# Antibody variants against Salmonella typhi MsgA

Target, virulence protein MsgA: MFVELVYDKRNVEGLPGAREIILNELTKRVHQLFPDAQVKVKPMQANALNSDCTKTEKERLHRMLEEMFEEADMWLVAE

Starting antibody Fv, numbered sequentially along each chain: VH: QVQLVESGGGVVRPGRSLRLSCAASGFTFSYYRMNWVRQAPGKGLEWVAYIQVVSGGAYYRDSVKGRFTISRDDSKNTLYLQMNSLRTEDTAVYYCARARNGFGGFLNPEDVKEVWGLGTTVTVSS VL: DIVMTQSPLSLSVTPGEPASISCRSSQSLLDEYGENLLDWYLQKPGHSPQLLIYLASERASGVPDRFSGSGSGTEYTLKISRVEAEDVGVYYCMQTLQYPFTFGQGTKLEIK

Predicted complex (target, then binder):
């Protein structure tokens, strides 16, 4: 399984190391659901979730993403 | 559903101040980058200011830097534009706009849409 | 600042006929990921602007498929395959590559 999050880079503009921080948190949360998944992030001017998963698995990923970004004040911090 | 309502426009003399407000409803305000865009009478669109979601960073066109301040109050779902030292060339309709692709909105079509208010008019004249 | 230049500035079209609007930028709008950071807007008479096209060629939600965008680098085109009465208004291109974001001058579309 692969999981690629395309995120609008303008949402984290001015946060040093944002790509790495997002990748690390996404990898942690995806591996709680799918331990063997290959995880990628891609900063663009778009939001998307790309994966070869089933519809049910994608719904789980979508719900996890909602929770992840609701909790962003906990993990999306500059050092 | 998703709605932006601007207010605080008016007629003022040069050198005075105005504060514009944009009341947001129907969406998670704190997830969205916000813009002010203006349009002088009979003229084209001009981007004025922009505020980020995470860093709270603000960006301005050069002609308003040092005079205008964009800010947001996420607890009140409100965007502001404080306009100081107003000039006649600041006369315009001012639009509030929600940028597309909200922070955390990846698959919901409503979260990817750009939304504009109806505008509020600022007239600066002696 | 990136200067955006539209042509024509005014366009009069017979209903059902195609229309084409050009936008040229003073520098490339291509980003490091190969995306063209150019948006198109329509402002109908008496209305707020609405986004039509983003990333040069992607239609915004609810935009009819008679609208299409193309181009790369410094040259971009908006096409309307068959103009309808509801397409009347002013069309703007805007670059999103760098601050300040800048609009073209606008192209007024009218029905003959």
């Amino acid at each position: 399984m692969f999981v690629e999050l395309v995120y609008d880079k303008r949402n984290v503009e001015g946060l040093p190391g944002a790509r790495e921080i997002i990748l690390n948190e996404l990898t942690k949360r995806v591996h709680q659901l799918f331990p063997d998944a290959q995880v990628k992030v891609k900063p663009m001017q778009a939001n998307a979730l790309n994966s070869d998963c089933t519809k049910t698995e994608k719904e789980r990923l979508h719900r996890m993403l909602e929770e992840m970004f609701e909790e962003a004040d906990m993990w999306l911090v500059a050092e | 559903q998703v709605q932006l309502v601007e207010s605080g426009g008016g007629v003022v003399r040069p050198g005075r101040s105005l504060r514009l407000s944009c009341a947001a409803s129907g969406f998670t305000f704190s997830y969205y980058r916000m813009n002010w865009v203006r349009q002088a009478p009979g003229k084209g669109l001009e981007w004025v200011a922009y505020i980020q979601v995470v860093s709270g960073g603000a960006y301005y066109r050069d002609s308003v830097k040092g005079r205008f301040t964009i800010s947001r109050d996420d607890s009140k779902n409100t965007l502001y534009l404080q306009m100081n030292s107003l000039r006649t060339e600041d006369t315009a309709v001012y639009y509030c706009a929600r940028a597309r692709n909200g922070f955390g909105g990846f698959l919901n079509p409503e979260d990817v849409k750009e939304v504009w208010g109806l505008g509020t008019t600022v007239t600066v004249s002696s | 600042d990136i200067v955006m230049t539209q042509s024509p500035l005014s366009l009069s079209v017979t209903p059902g006929e195609p229309a084409s609007i050009s936008c040229r930028s003073s520098q490339s709008l291509l980003d490091e990921y190969g995306e063209n950071l150019l948006d198109w807007y329509l402002q109908k008479p008496g209305h707020s602007p609405q986004l039509l096209i983003y990333l040069a060629s992607e239609r915004a939600s609810g935009v009819p498929d008679r609208f299409s965008g193309s181009g790369s680098g410094t040259e971009y085109t908006l096409k309307i395959s068959r103009v309808e009465a509801e397409d009347v208004g002013v069309y703007y291109c805007m670059q999103t590559l760098q601050y300040p974001f800048t609009f073209g001058q606008g192209t007024k579309l009218e029905i003959k």

All structures and binding outcomes here are computed predictions rather than measurements.

## The loops around target D8–E13 and P43–N47

Statement: heavy-chain V53P would impair predicted recognition of the target. True?

Result: Not true; predicted recognition stays steady, and the starting design remains the reference. In CDR-H2, valine only grazes target N11, while proline rests against it. Neighbouring heavy-chain Q52 trades its hydrogen bond to target E13 for one to the R10 backbone, so gains and losses may cancel.

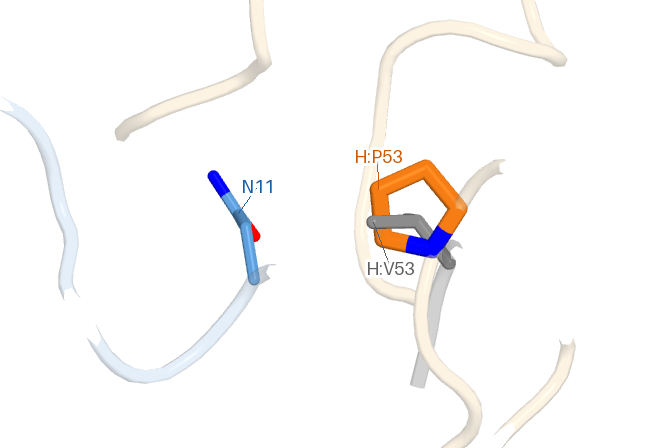
Heavy-chain V53P beside target N11, with the old side chain gray, the new one orange and the target blue. Dashes in these pictures mark polar contacts in a single prediction; the text counts only contacts that most of the models share.

How does the variant with heavy-chain G102H and light-chain Y33E and T96H stack up against the reference?

Result: Behind it in predicted binding. In CDR-L3, T96 hydrogen-bonds to target Q45 through both side chain and backbone; the bulkier histidine exchanges these for a backbone bond to target R10. Light-chain position 33 shifts from target P43 to M44, while heavy-chain H102 keeps the backbone bond to target N47. The lost Q45 bonds are a plausible cause, though no mutation is isolated.

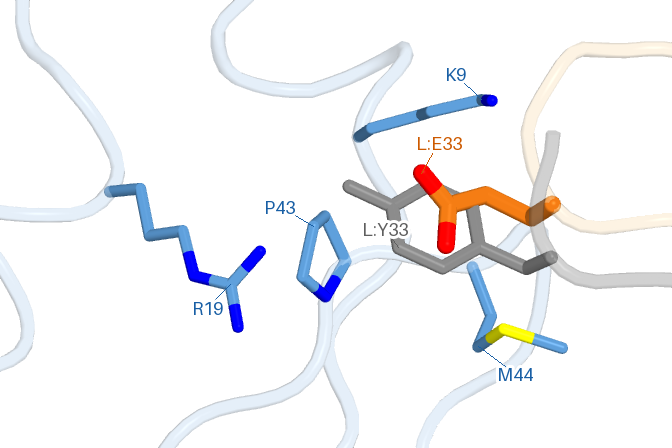
Light-chain Y33E with target K9, R19, P43 and M44.

If we make heavy-chain R33Q, do we lose affinity?

Result: Yes, predicted affinity falls. This CDR-H1 arginine forms a salt bridge with target D8. Neutral glutamine still contacts target R10 and N11 but cannot pair charges, suggesting that the bridge outweighs any repulsion between arginine and R10.

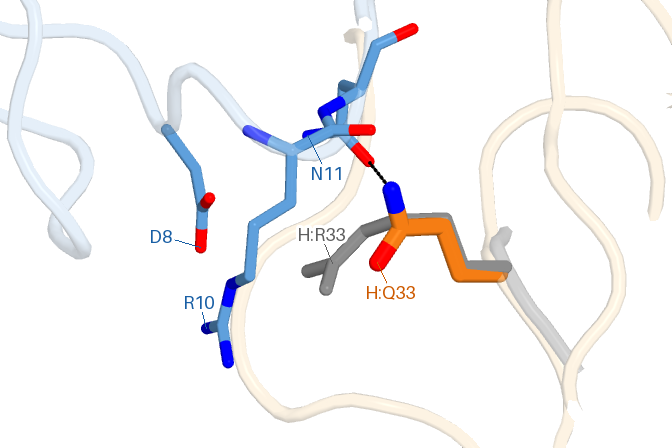
Heavy-chain R33Q with target D8, R10 and N11.

Relative to the reference, is the variant with heavy-chain Y31L and Q52L and light-chain L37S a tighter or a looser binder?

Result: Neither; modelled affinity matches the reference. Heavy-chain L52 lies against target E13 without glutamine's hydrogen bond, while light-chain S37 replaces packing against target Q45 with a hydrogen bond. Heavy-chain position 31 stays peripheral.

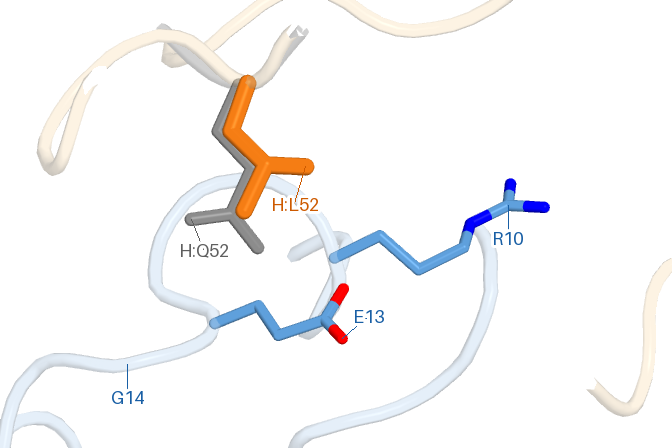
Heavy-chain Q52L with target R10, E13 and G14.

## CDR-H3 and its heavy-chain neighbours

True or false: compared with the reference, heavy-chain V112Q changes predicted binding very little.

Result: False; predicted binding improves, and this variant becomes the reference. Neither side chain contacts the target consistently. Elsewhere, heavy-chain G102 gains a backbone bond to target N11, while heavy-chain S55 and G105 lose hydrogen bonds. The contacts do not readily explain the gain.

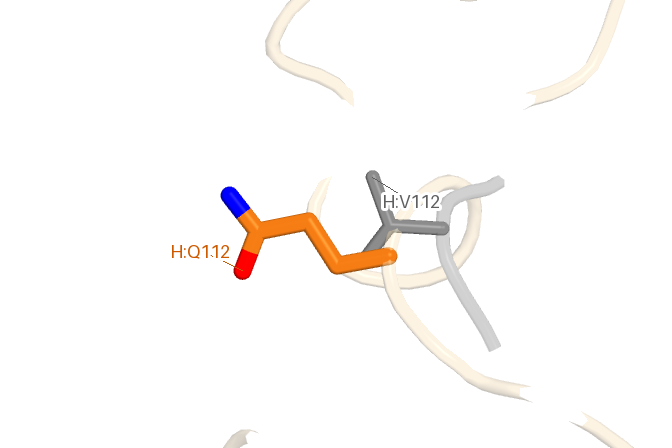
Heavy-chain V112Q, with no target residue near enough to be drawn.

Does binding rise after heavy-chain Y31H, Q52G and F106I?

Result: No, computed binding stays flat. H31 remains marginal, and G52 gives up the hydrogen bond to target E13. Isoleucine at 106 keeps target L5 and N47 but exchanges Y7 and F69 for A48 and L49, so this largely hydrophobic surface seems to accept a branched side chain.

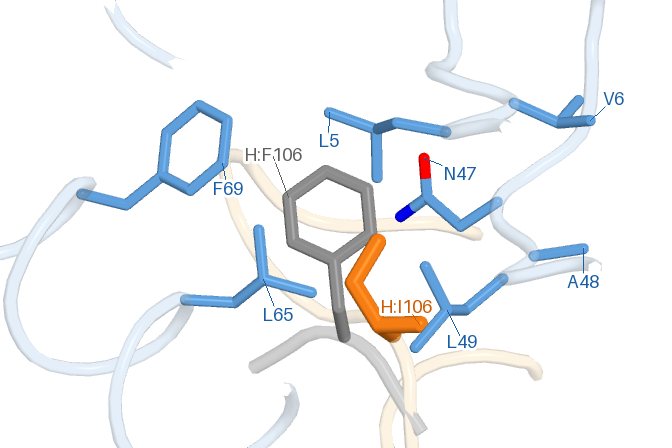
Heavy-chain F106I with target L5, N47, A48, L49 and F69.

Statement: heavy-chain G57I and F103L would impair predicted recognition. True?

Result: Not true; predicted recognition improves slightly, and both mutations join the reference. The smaller L103 retains hydrophobic contact with target F69 and L76 but releases N11 and A72. Position 57 makes no lasting contact before or after. Heavy-chain Q52 and N101 gain hydrogen bonds to the target backbone, which may help, but neither mutation can be credited alone.

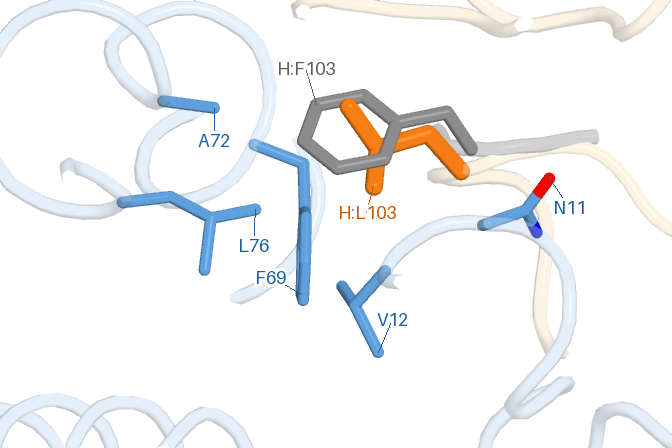
Heavy-chain F103L with target N11, V12, F69, A72 and L76.

How does the variant with heavy-chain V53T and F106M stack up against the reference?

Result: Behind it in modelled binding. Threonine, like valine, sits against target N11. Flexible methionine, however, only brushes target N47, where phenylalanine lies against L5, Y7, N47 and F69. That lost packing is the likelier cause.

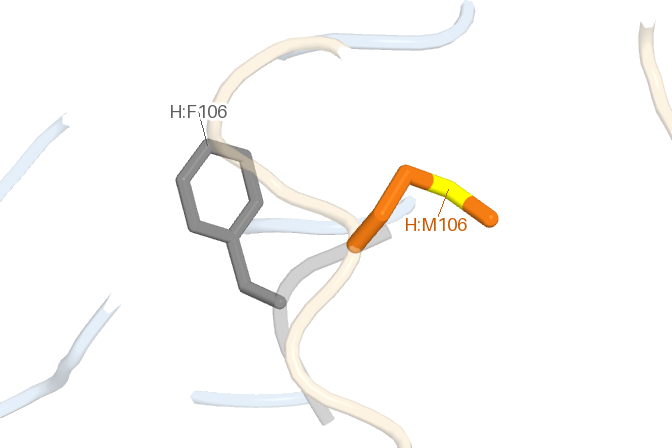
Heavy-chain F106M, with the old binder overlaid on the new pose and no target residue near enough to be drawn.

If we make heavy-chain V53H, G102Y and F106W, do we lose affinity?

Result: No, predicted affinity is kept. H53 still meets target N11, and Y102 keeps the backbone bond to target N47 while losing that to N11. Tryptophan covers target L5, N47, A48, L65 and F69, apparently filling phenylalanine's hydrophobic role.

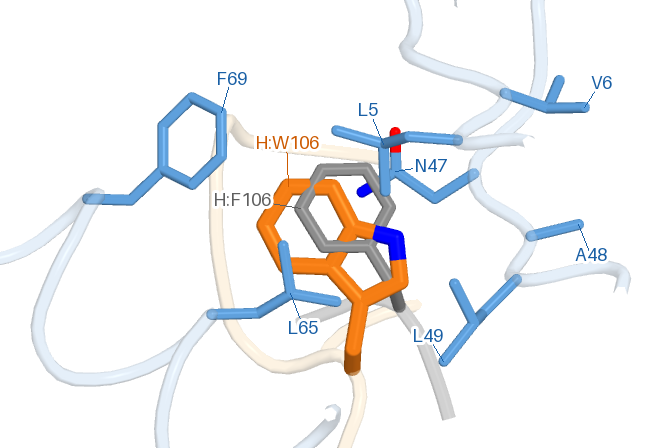
Heavy-chain F106W with target L5, N47, A48, L65 and F69.

Is the variant with heavy-chain F106I and Q112A a tighter or a looser binder than the reference?

Result: Neither; computed affinity is about equal. Isoleucine leaves phenylalanine's partners for target A48 and L49. In this reference, Q112 hydrogen-bonds to the target N47 backbone. Alanine cannot, but heavy-chain D111 picks up a bond to N47, perhaps compensating. Heavy-chain R33 also loses its salt bridge, so that pairing may not always be essential.

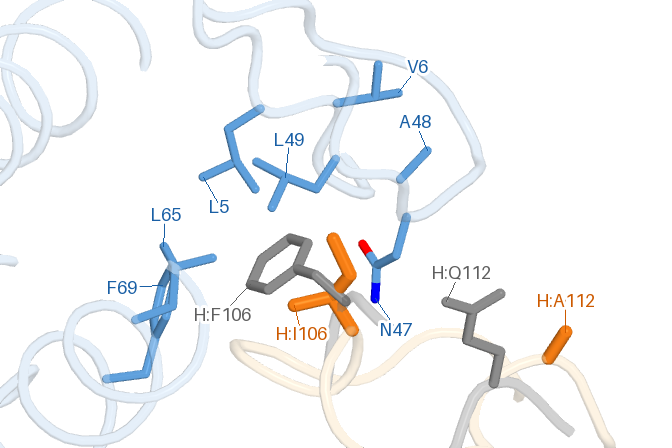
Heavy-chain F106I and Q112A with target L5, N47, A48, L49 and F69.

True or false: heavy-chain V53P, G104E and L107G together change predicted binding very little.

Result: False; predicted binding improves, and all three enter the reference. Where glycine hardly reaches the target, E104 lies along the helix bearing target L65, E66 and F69. G107 gives up leucine's packing against target L49 and H62, and P53 stays on target N11. Since V53P alone is neutral in the starting design, the CDR-H3 pair probably matters more, with the new packing perhaps outweighing repulsion from target E66.

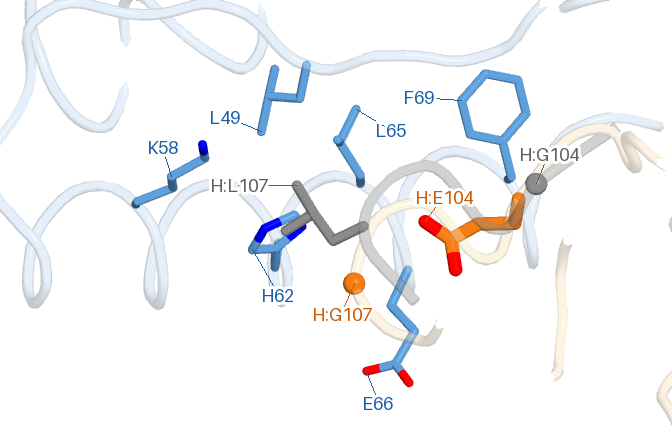
Heavy-chain G104E and L107G with target L49, H62, L65, E66 and F69.

## The light-chain edge

Does binding rise after light-chain Y33E and Y99R?

Result: No, modelled binding stays flat. In CDR-L1, E33 loses tyrosine's hydrogen bond to target R19 and most of its contact with K42 and P43. In CDR-L3, positively charged R99 forms a salt bridge with target E13, replacing tyrosine's hydrogen bond and packing.

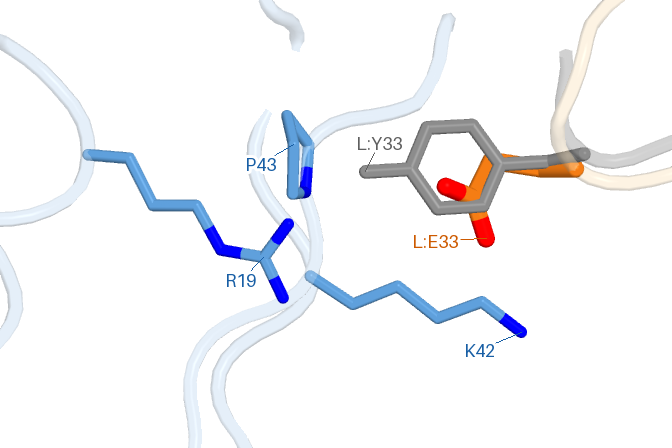
Light-chain Y33E with target R19, K42 and P43.

Statement: light-chain Y33E alone would impair predicted recognition. True?

Result: Not true; predicted recognition holds steady. The same tyrosine contacts fade without light-chain R99 to compensate, so they appear dispensable, and Y99R seems to add little.

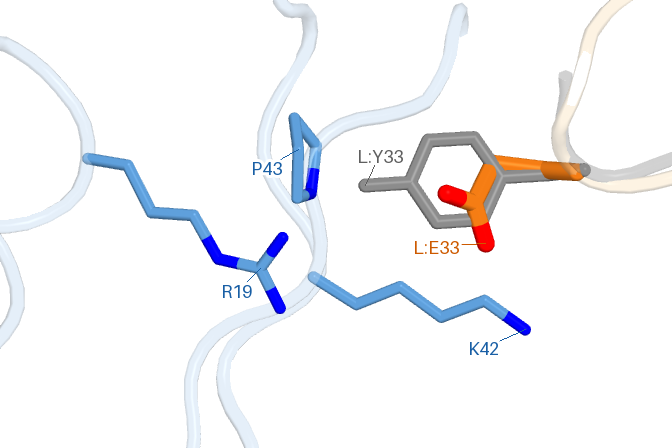
The single mutation light-chain Y33E with target R19, K42 and P43.

## Heavy-chain contacts along the target's helices and loops

How does the variant with heavy-chain Y31L, I57G and E104G stack up against the reference?

Result: Behind it in computed binding. Leucine preserves tyrosine's contacts with target F69 and E70. The glycines, though, remove the packing that I57 now makes against target G14 and L15, and that of E104 against the helix; G104 instead bonds to target N47 through its backbone. Either lost side chain, or both, could explain the drop.

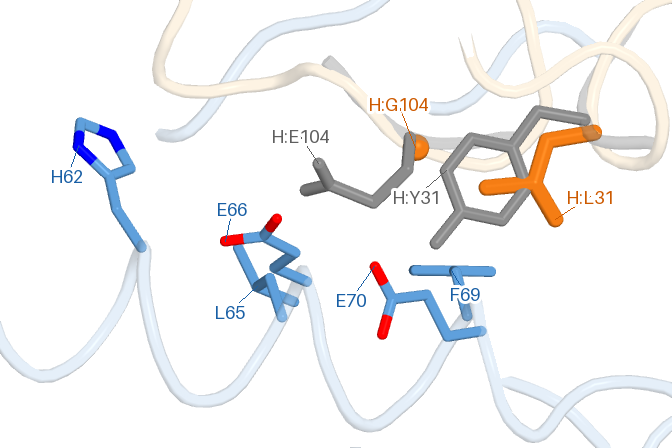
Heavy-chain E104G and Y31L with target L65, E66, F69 and E70.

If we make heavy-chain R100T, do we lose affinity?

Result: No, affinity is predicted to hold. This CDR-H3 arginine hydrogen-bonds to the target Q45 backbone but sits near positively charged target R10. The shorter threonine drops both the bond and the repulsion, which may balance.

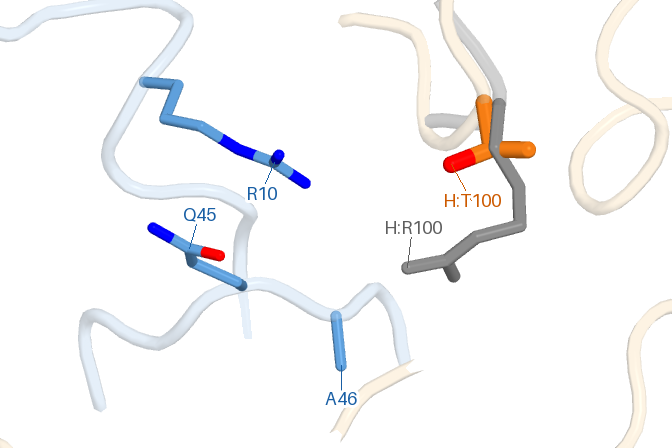
Heavy-chain R100T with target R10, Q45 and A46.

Relative to the reference, is the variant with heavy-chain Q52M and I57R a tighter or a looser binder?

Result: Looser, by prediction. Methionine rests against target V12 and E13 but cannot reproduce glutamine's hydrogen bonds to the R10 and E13 backbone. Arginine only skims target E13 and G14, losing isoleucine's fit against G14 and L15. Since other variants tolerate replacing Q52, position 57 may matter more, although those variants start from different references.

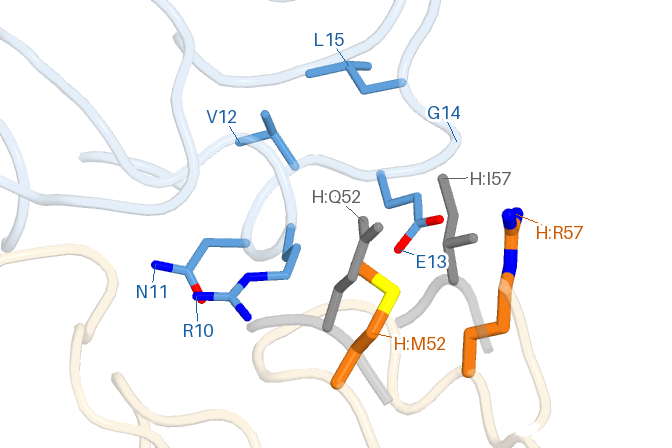
Heavy-chain Q52M and I57R with target R10 through L15.

## The whole interface

The best design carries heavy-chain V53P, G57I, F103L, G104E, L107G and V112Q, with the light chain unchanged. It is predicted to bind far better than the start, and its interface is modelled with confidence.

Final sequence: VH: QVQLVESGGGVVRPGRSLRLSCAASGFTFSYYRMNWVRQAPGKGLEWVAYIQPVSGIAYYRDSVKGRFTISRDDSKNTLYLQMNSLRTEDTAVYYCARARNGLEGFGNPEDQKEVWGLGTTVTVSS VL: DIVMTQSPLSLSVTPGEPASISCRSSQSLLDEYGENLLDWYLQKPGHSPQLLIYLASERASGVPDRFSGSGSGTEYTLKISRVEAEDVGVYYCMQTLQYPFTFGQGTKLEIK

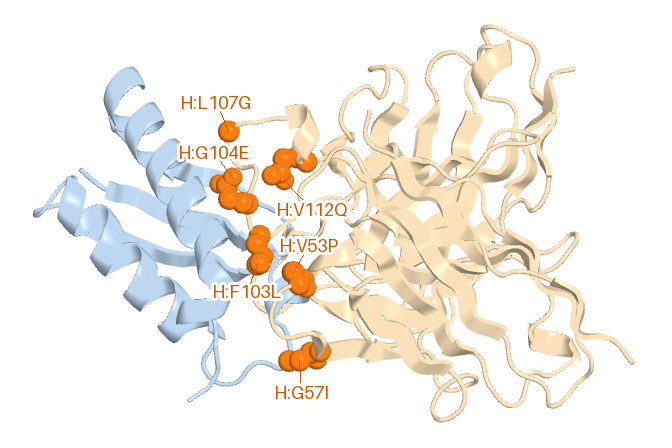
The final complex, with the target pale blue, the binder pale orange and side chains that differ from the start as orange spheres.

Against MsgA, the predictions favor heavy-chain packing around a polar centre. In the heavy chain, they favor arginine at 33 beside target D8, isoleucine at 57 against target G14 and L15, and a hydrophobic residue at 103 against target F69 and L76. They also favor a side chain at 104 that reaches the target helix, here glutamate accompanied by glycine at 107. Position 106 accepts phenylalanine, tryptophan or isoleucine, and 112 does better with glutamine than valine, though alanine is tolerated in combination. Heavy-chain N101, never varied, and light-chain T96 supply hydrogen bonds to target D8 and Q45 respectively.

Heavy-chain positions 53 and 100 and light-chain positions 33 and 99 appear more permissive. The predictions argue against heavy-chain R33Q. With less certainty, because these mutations occur in combinations, they also disfavor heavy-chain F106M and I57R, returning heavy-chain 57 and 104 to glycine, and light-chain T96H.